The target is a bacterial SRPBCC domain-containing protein. Its binding site spans a largely hydrophobic helical stretch, a neighboring strand and nearby loops.

Target sequence: MKSPIRWRIYVPTAPENVYELLATDKGRKKFWVEESREENGTIRFDFINGQSITSRIIENVPPSRFVLTYFDQSTVRFEITADGRGGTDLLMEETGVPESTWHENYAGWLCVLLGLKAAVLGIDLRSHDPQRTWDQGYVDV

The starting design is a 65-residue, three-helix minibinder: SKFSYINLKDLEDMDLDEILDVFLKIDPSDVKTDEDLAKKLEEKKDEIHEFIREVYKIPKEAEEQ

The predicted pose of the binder on its target:
């Protein structure tokens, strides 16, 4: 089993706004996923390439913490911390990722988190191209 | 790719803002407003995608050696 996947990023907005981007259907659609739907403590993610997963919300402490299951029953933890100057330090950690998908997830989270930063700035960095697939090394859908 | 030299040790302790600076040449001192940063990210979109694809490939290249 490989070490946890960890990424840190600064986002120039308040923690409540970062939380909303991660924890709401409308927020996730801006950077993370083509569509998502939260119901009864779970979130269905529908990606543009046709892949879907259902995640369970494990922990939800607005605005500071959001934790859910992800692909292959991994656990993704977001820690959302005010920087004291109107911005946010966001820490993402994923544990329980199988070795076979670890590097795909590692690069994918880099893409998703840069996408979150861009979305705060009003930019969508995604290609929105259904012909690009993760197993071809395209993690920017 | 111009990013093919990257390995996991290079990235292990970096936050994404350092990655933007070091590898994508988006220097915080040259970006004075949110609008400047947004413009830089949009201008470098293809390069950002290329960087991410190279990160995806790191372990495959290491395993082949």
């Amino acid at each position: 089993m490989k070490s946890p996947i960890r990424w840190r990023i600064y986002v120039p907005t308040a923690p409540e706004n970062v939380y909303e981007l991660l924890a709401t259907d409308k927020g996730r659609k801006k950077f993370w996923v083509e569509e998502s739907r939260e119901e009864n403590g779970t979130i269905r993610f529908d990606f543009i390439n046709g892949q879907s997963i259902t995640s369970r919300i494990i922990e939800n402490v607005p605005p500071s913490r959001f934790v859910l299951t992800y692909f292959d029953q991994s656990t993704v933890r977001f820690e959302i911390t005010a920087d004291g100057r109107g911005g946010t330090d966001l820490l993402m950690e994923e544990t329980g990722v199988p070795e076979s998908t670890w590097h795909e997830n590692y690069a994918g989270w880099l893409c998703v988190l840069l996408g979150l930063k861009a979305a705060v700035l009003g930019i969508d960095l995604r290609s929105h191209d259904p012909q690009r697939t993760w197993d071809q090394g395209y993690v920017d859908v | 790719s111009k990013f093919s030299y990257i390995n996991l040790k290079d990235l292990e302790d970096m936050d994404l803002d350092e990655i933007l600076d070091v590898f994508l040449k988006i220097d915080p001192s040259d970006v004075k407003t949110d609008e400047d940063l947004a413009k830089k990210l949009e201008e470098k979109k293809d390069e950002i995608h290329e960087f991410i694809r190279e990160v995806y490939k790191i372990p495959k290249e290491a395993e082949e050696q």

All structures and effects here come from computation, not experiment. Mutations are always in the binder, and the residues they contact are the target's. Each mutant is compared with the reference, the best design so far.

## L41A and E42D

In the binder's third helix, L41 rests against the target's A118, and E42 grazes I123. Is the L41A/E42D mutant worth making for tighter binding?

No, it is predicted to bind far worse, with no reliable placement on the target. Shortening the leucine may leave a hydrophobic gap, though E42D could also contribute.

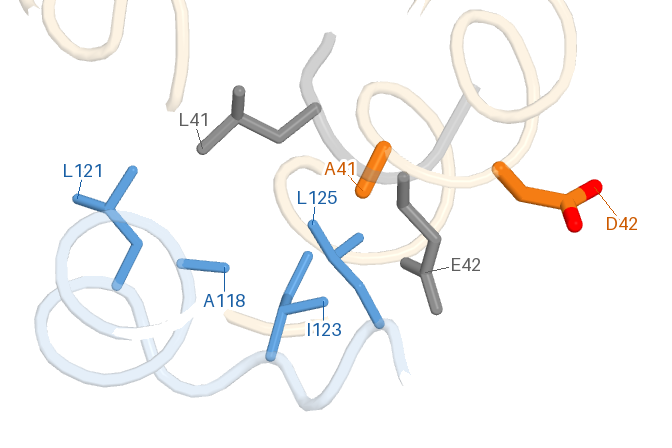
L41A and E42D near target A118, L121, I123 and L125, with old side chains gray, new ones orange and target residues blue. Only one of the repeated predictions is pictured each time, with dashes for its possible hydrogen bonds; only those that persist from model to model count as bonds in the text.

## L8K and L11A

In the first helix, L8 lies against the target's H103 and Y106, while L11 brushes Y106. Is L8K/L11A a poorer binder than the reference?

Yes, a far poorer one by prediction, and its position becomes uncertain. Adding a charge and trimming a leucine probably weaken the greasy surface facing these rings.

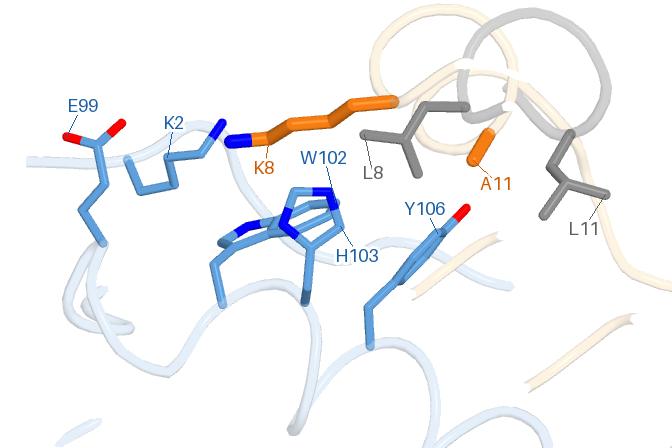
L8K and L11A near target W102, H103 and Y106.

## L8M and L37W

L8 touches the target's H103 and Y106, and third-helix L37 touches L121. Would L8M/L37W be preferred over the reference?

No, the reference is predicted to bind better. Both replacements keep their partners, with M8 also reaching the target's W102 and W37 reaching K117. These added contacts don't explain the loss.

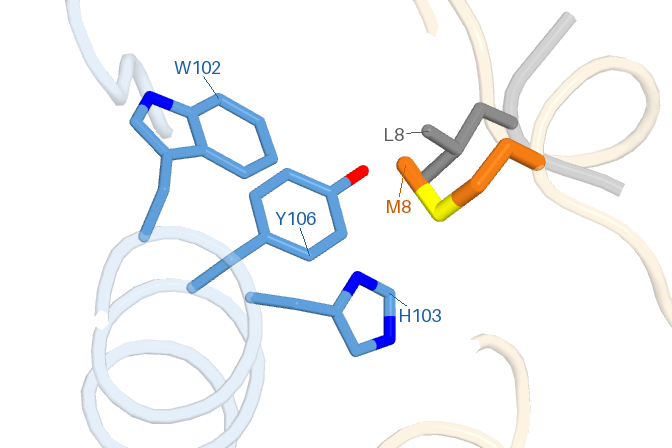
L8M beside target W102, H103 and Y106.

## I19D and L41S

Second-helix I19 sits against the target's W7, and L41 against A118. What is the expected effect of I19D with L41S?

Binding is expected to fall sharply, and no dependable complex emerges. Both mutations put polar groups on hydrophobic patches, where shedding water is likely costly.

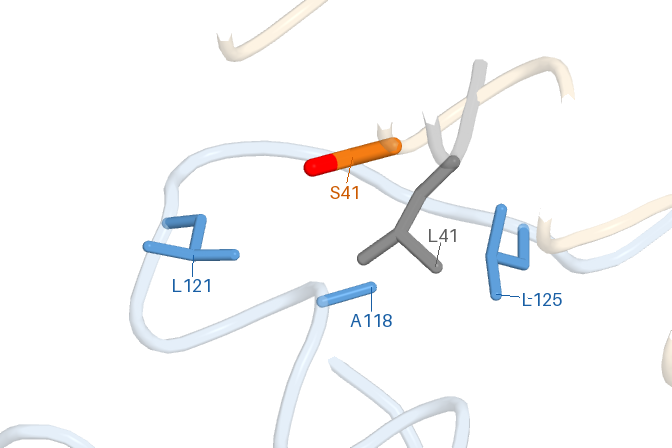
L41S, overlaid on the earlier design's pose, near target A118, L121 and L125.

## D34I and R53K

D34 meets the target's P12 and L121. Further along the third helix, R53 lies on G137 and Y138, close to the similarly charged R132. Is D34I/R53K worth synthesizing?

No, predicted binding is much weaker, with no settled pose. Lysine retains the positive charge, and isoleucine may disturb the start of the helix, but the cause is unresolved.

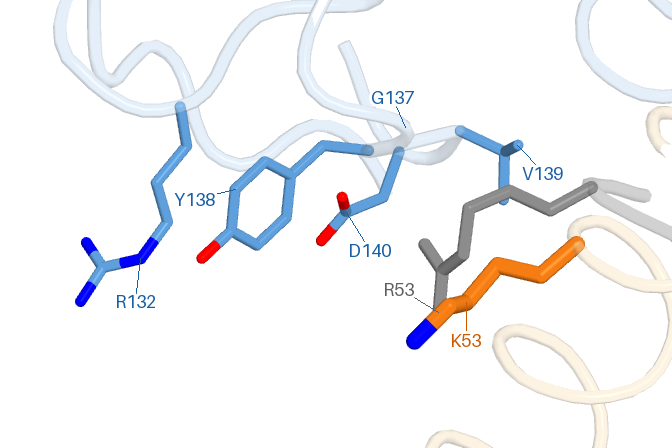
R53K near target R132, G137 and Y138.

## L20S and Y56W

Second-helix L20 covers the target's L114 and K117. Third-helix Y56 contacts E104, A107, G137 and V139 and hydrogen-bonds to the backbone of W134. Does L20S/Y56W bind more poorly?

Yes, far more poorly in the model, which cannot place it confidently. Serine gives up hydrophobic cover, and tryptophan may be too bulky for the tyrosine's niche.

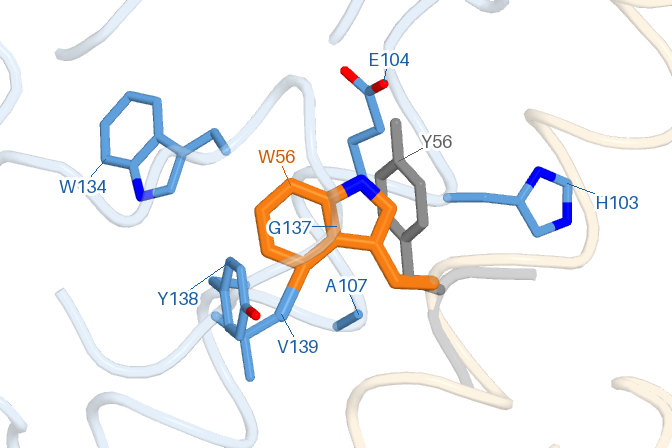
Y56W among target E104, A107, W134, G137 and V139.

## L41K and Y56F

L41 faces the target's A118, while Y56 has its hydrogen bond to W134. Would L41K/Y56F be the better choice?

No, the reference is predicted to bind far better, and the mutant has no trustworthy pose. Phenylalanine lacks the hydroxyl, and lysine brings charge to a nonpolar spot. Every replacement of L41 has fared badly, though never without a second mutation.

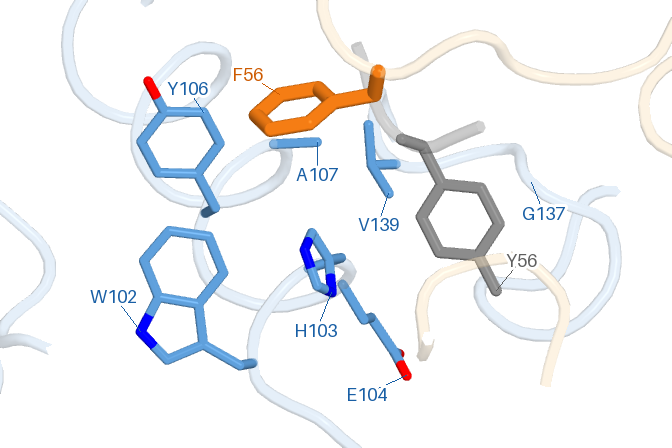
Y56F, overlaid on the earlier design's pose, near target E104, A107, G137 and V139.

## L16P and L37Y

Second-helix L16 nestles among the target's W7, I9, L110, L113 and L114, and its backbone hydrogen-bonds to that of R8. L37 touches L121. What should L16P with L37Y do to binding?

The expected result is a steep loss, with no convincing complex. Proline has no backbone NH and restricts the chain's shape, so it plausibly disrupts the pairing with the target's strand.

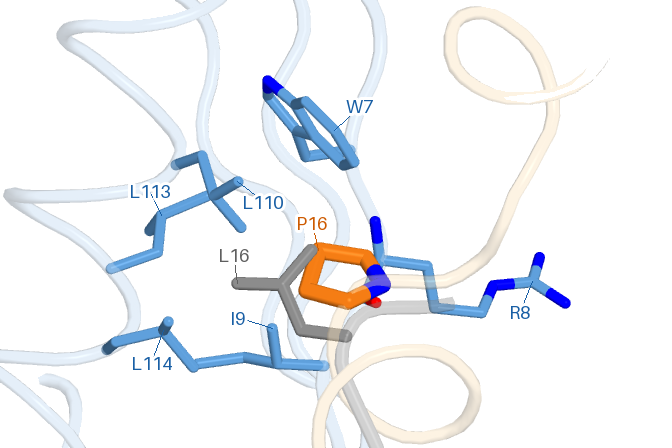
L16P among target W7, R8, I9, L110, L113 and L114.

## L16I and D17E

Next to L16 in its hydrophobic pocket, D17 touches the target's Y10, hydrogen-bonds to its backbone and forms a salt bridge with K117. Is L16I/D17E worth making?

Yes, likely: it is predicted to bind better and becomes the reference. I16 and E17 keep those interactions, and E17 also touches the target's I9. Elsewhere, binder L20 loses contact with K117, and binder V55 with L110. Isoleucine's branching may suit the strand edge, or glutamate's reach may help.

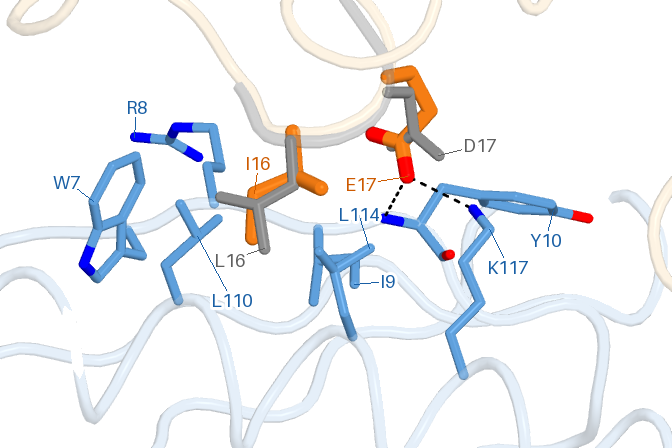
L16I and D17E beside target W7, I9, Y10, L114 and K117.

## D34N and E42S

D34 sits against the target's P12 and L121, and E42 only skims I123. Is D34N/E42S a weaker binder?

Yes, much weaker by prediction. N34 and S42 have the same partners as before, so the contacts offer no explanation. Losing negative charge or helix stability might matter.

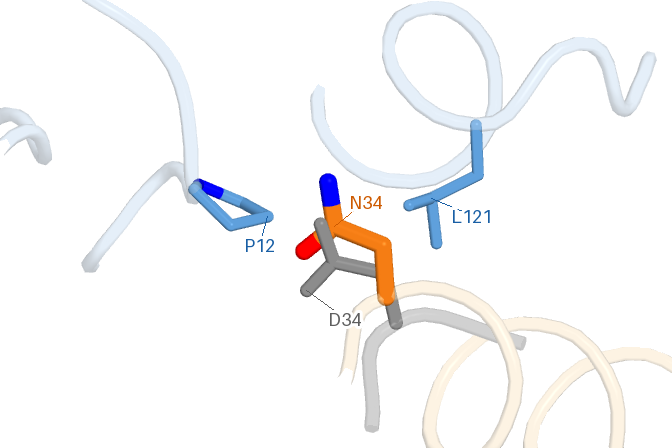
D34N beside target P12 and L121.

## L37Y and K45R

L37 contacts the target's L121, while third-helix K45 lies along L125 and hydrogen-bonds to the backbone of R126. Would L37Y/K45R be preferred?

No, modelled binding strongly favors the reference. Y37 leaves L121 to touch and hydrogen-bond with the target's K117. R45 shifts its hydrogen bond to the L125 backbone and gains a salt bridge with D140. Together with L37W, this hints that large rings fit poorly at position 37.

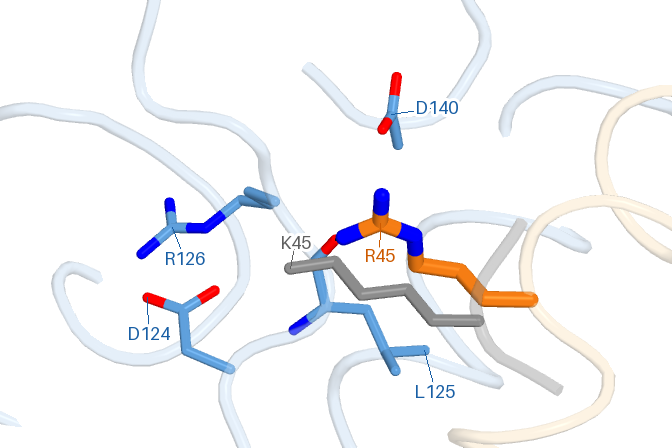
K45R near target L125, R126 and D140.

## I16T and E42Q

I16 fills the pocket between the target's strand and helix, while E42 is barely in reach of I123. What is expected of I16T with E42Q?

A large drop in predicted binding, with no clear pose. Threonine keeps the branching but is smaller and polar, probably a poor match for the target's leucines. E42Q may share the blame.

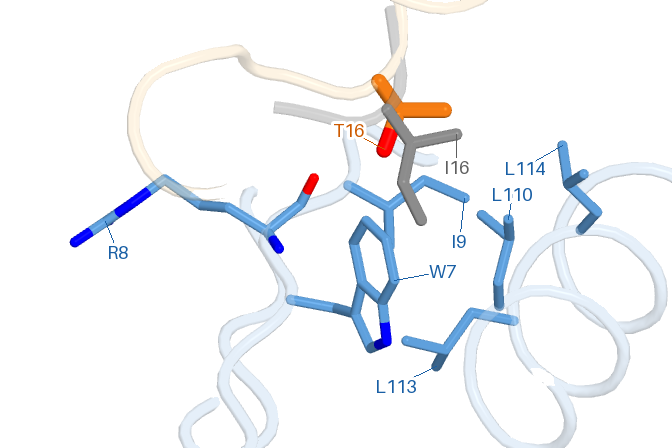
I16T, overlaid on the earlier design's pose, among target W7, I9, L110, L113 and L114.

## D34L and Y56Q

D34 contacts the target's P12 and L121, and Y56 now rests on E104, G137 and V139. Is D34L/Y56Q worth synthesizing?

No, it is expected to bind far worse and cannot be placed reliably. Glutamine lacks the ring's broad surface, while leucine, like isoleucine earlier, removes a polar group from the helix's start. Either could matter.

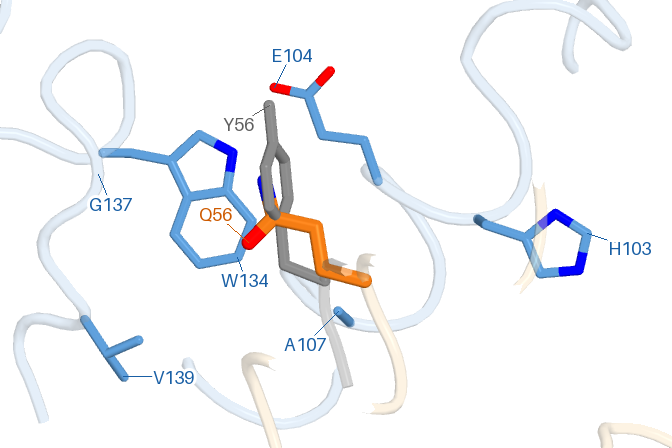
Y56Q near target E104, G137 and V139.

## I48V and V55A

In the third helix, I48 grazes the target's L114, and V55 sits on Y106 and A107. Is I48V/V55A the poorer binder?

Yes, by a wide predicted margin, and its pose is uncertain. Both mutations remove carbon, likely loosening the fit against the target's helix.

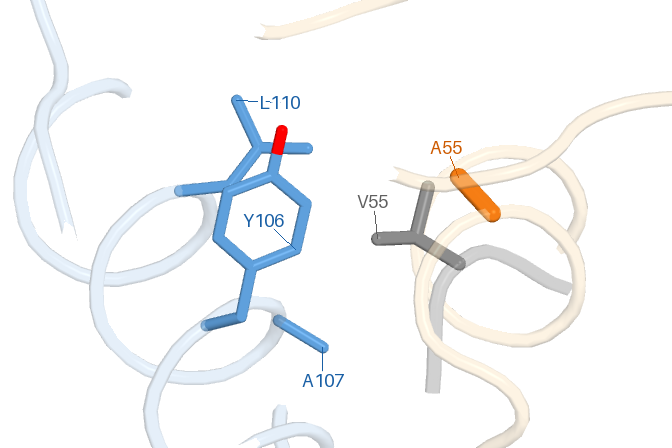
V55A, overlaid on the earlier design's pose, near target Y106, A107 and L110.

## L8F and E17D

L8 now touches the target's W102 and Y106, while E17 engages I9, Y10 and K117. Would L8F/E17D be chosen over the reference?

No, predicted binding is about equal, so the reference stays. F8 keeps both partners, and D17 loses I9 but retains the hydrogen bond and salt bridge. Binder L20 regains K117, and binder E63 pairs with the target's K2. Either acid seems workable at 17, unless L8F masks a cost.

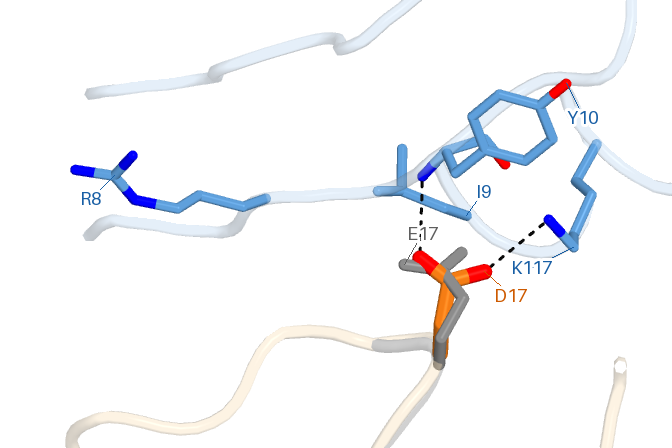
E17D beside target I9, Y10 and K117.

## R53I and P59A

R53 lies on the target's G137 and Y138, near the positive R132. P59, late in the third helix, has no lasting contact in this reference. What is the expected effect of R53I with P59A?

Binding is expected to improve, and this mutant becomes the reference. I53 keeps the packing without the like charge, and A59 touches the target's H103. Binder K45, I52 and V55 gain contacts with D124, W134 and L110 respectively, while binder H49 loses D140 and Y56 loses G137. Less repulsion and a more regular helix are both plausible causes.

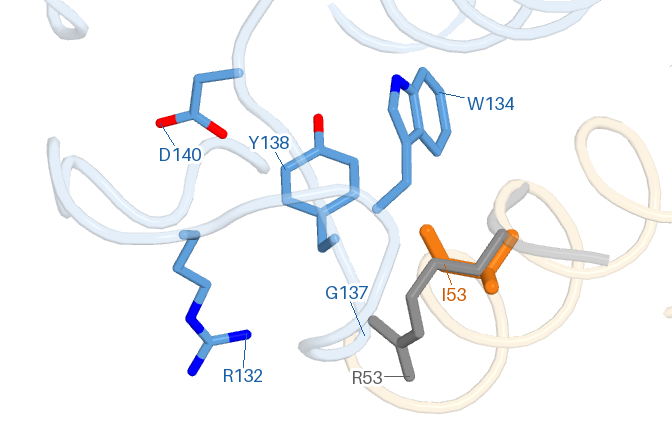
R53I near target R132, G137 and Y138.

## L11I and K60S

L11 brushes the target's Y106, and third-helix K60 leans on H103. Is L11I/K60S worth making?

Probably not, as predicted binding looks unchanged. Both replacements keep those contacts, and binder I52 picks up the target's V139. These peripheral positions appear to allow some variation.

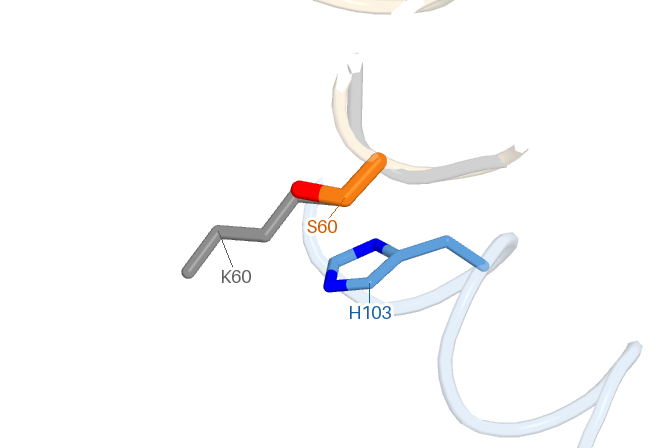
K60S beside target H103.

## D34N and E63M

D34 touches the target's P12 and L121. Near the binder's end, E63 rests on H103 and hydrogen-bonds to its side chain and backbone. Does D34N/E63M bind more poorly?

No, it is predicted to be equivalent, and the reference stands. N34 keeps its partners, while M63 trades H103 for the target's E99 and W102. This casts suspicion on E42S in the earlier D34N mutant, although the reference has since changed.

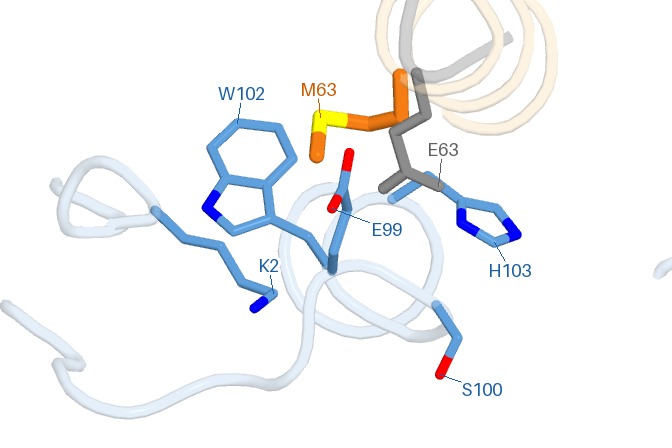
E63M near target E99, W102 and H103.

## L11M and Y56P

L11 is at the fringe of the target's Y106, and Y56 now contacts H103, E104, A107 and W134. Would L11M/Y56P be preferred?

No, the reference is predicted to bind better. P56 keeps the same neighbors, and M11 also grazes the target's W7. Binder H49 and I53 reach V141, but binder L8, K45 and I53 lose Y106, D124 and G137 respectively. Proline may bend the helix and shift its contacts.

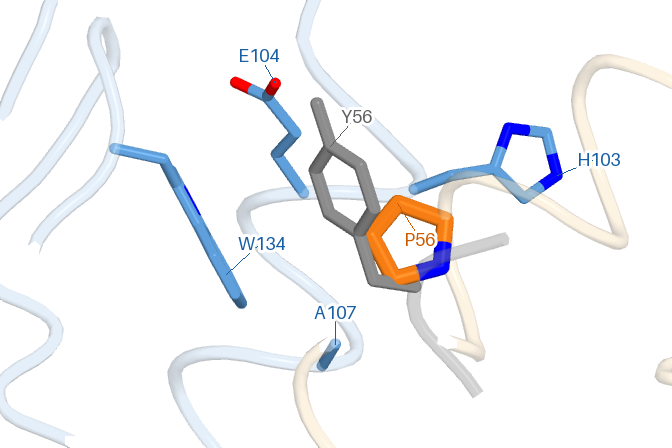
Y56P among target H103, E104, A107 and W134.

## What this target wants

The best design carries L16I, D17E, R53I and P59A. It is predicted to bind far better than the start, with a confidently modelled interface.

Final sequence: SKFSYINLKDLEDMDIEEILDVFLKIDPSDVKTDEDLAKKLEEKKDEIHEFIIEVYKIAKEAEEQ

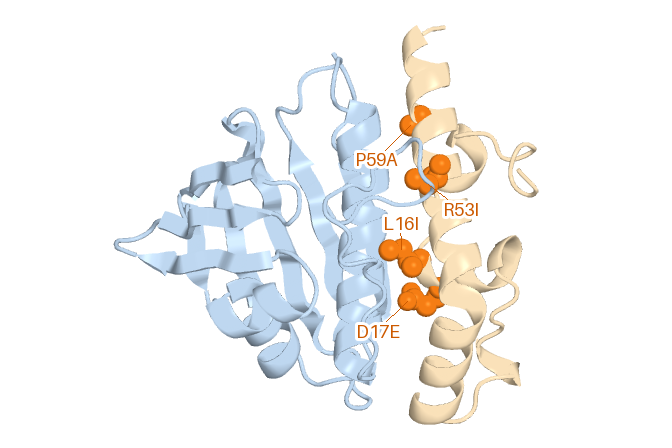
The final complex, with the target pale blue, the binder pale orange and the changed side chains as orange spheres.

Because mutations came in pairs, lessons about single positions remain inferences. The predictions favor a branched hydrophobic residue at binder position 16, filling the pocket beside the target's W7 and L110 while its backbone pairs with R8. Next to it, they favor an acid at 17 to engage Y10 and K117.

Along the target's helical face and strand, the favored binder residues are nonpolar: I19, L20, L37, L41, I48 and V55, alongside the untested F51 and I52. Tyrosine remains the choice at 56 and glutamate at 42, with uncharged isoleucine at 53 and helix-friendly alanine at 59. Binder positions 11, 60 and 63 look more forgiving.

The predictions argue against shrinking the hydrophobic contacts or making them polar, against large rings at 37 and against proline at 16 or 56. They also caution against positive charge near the target's R132.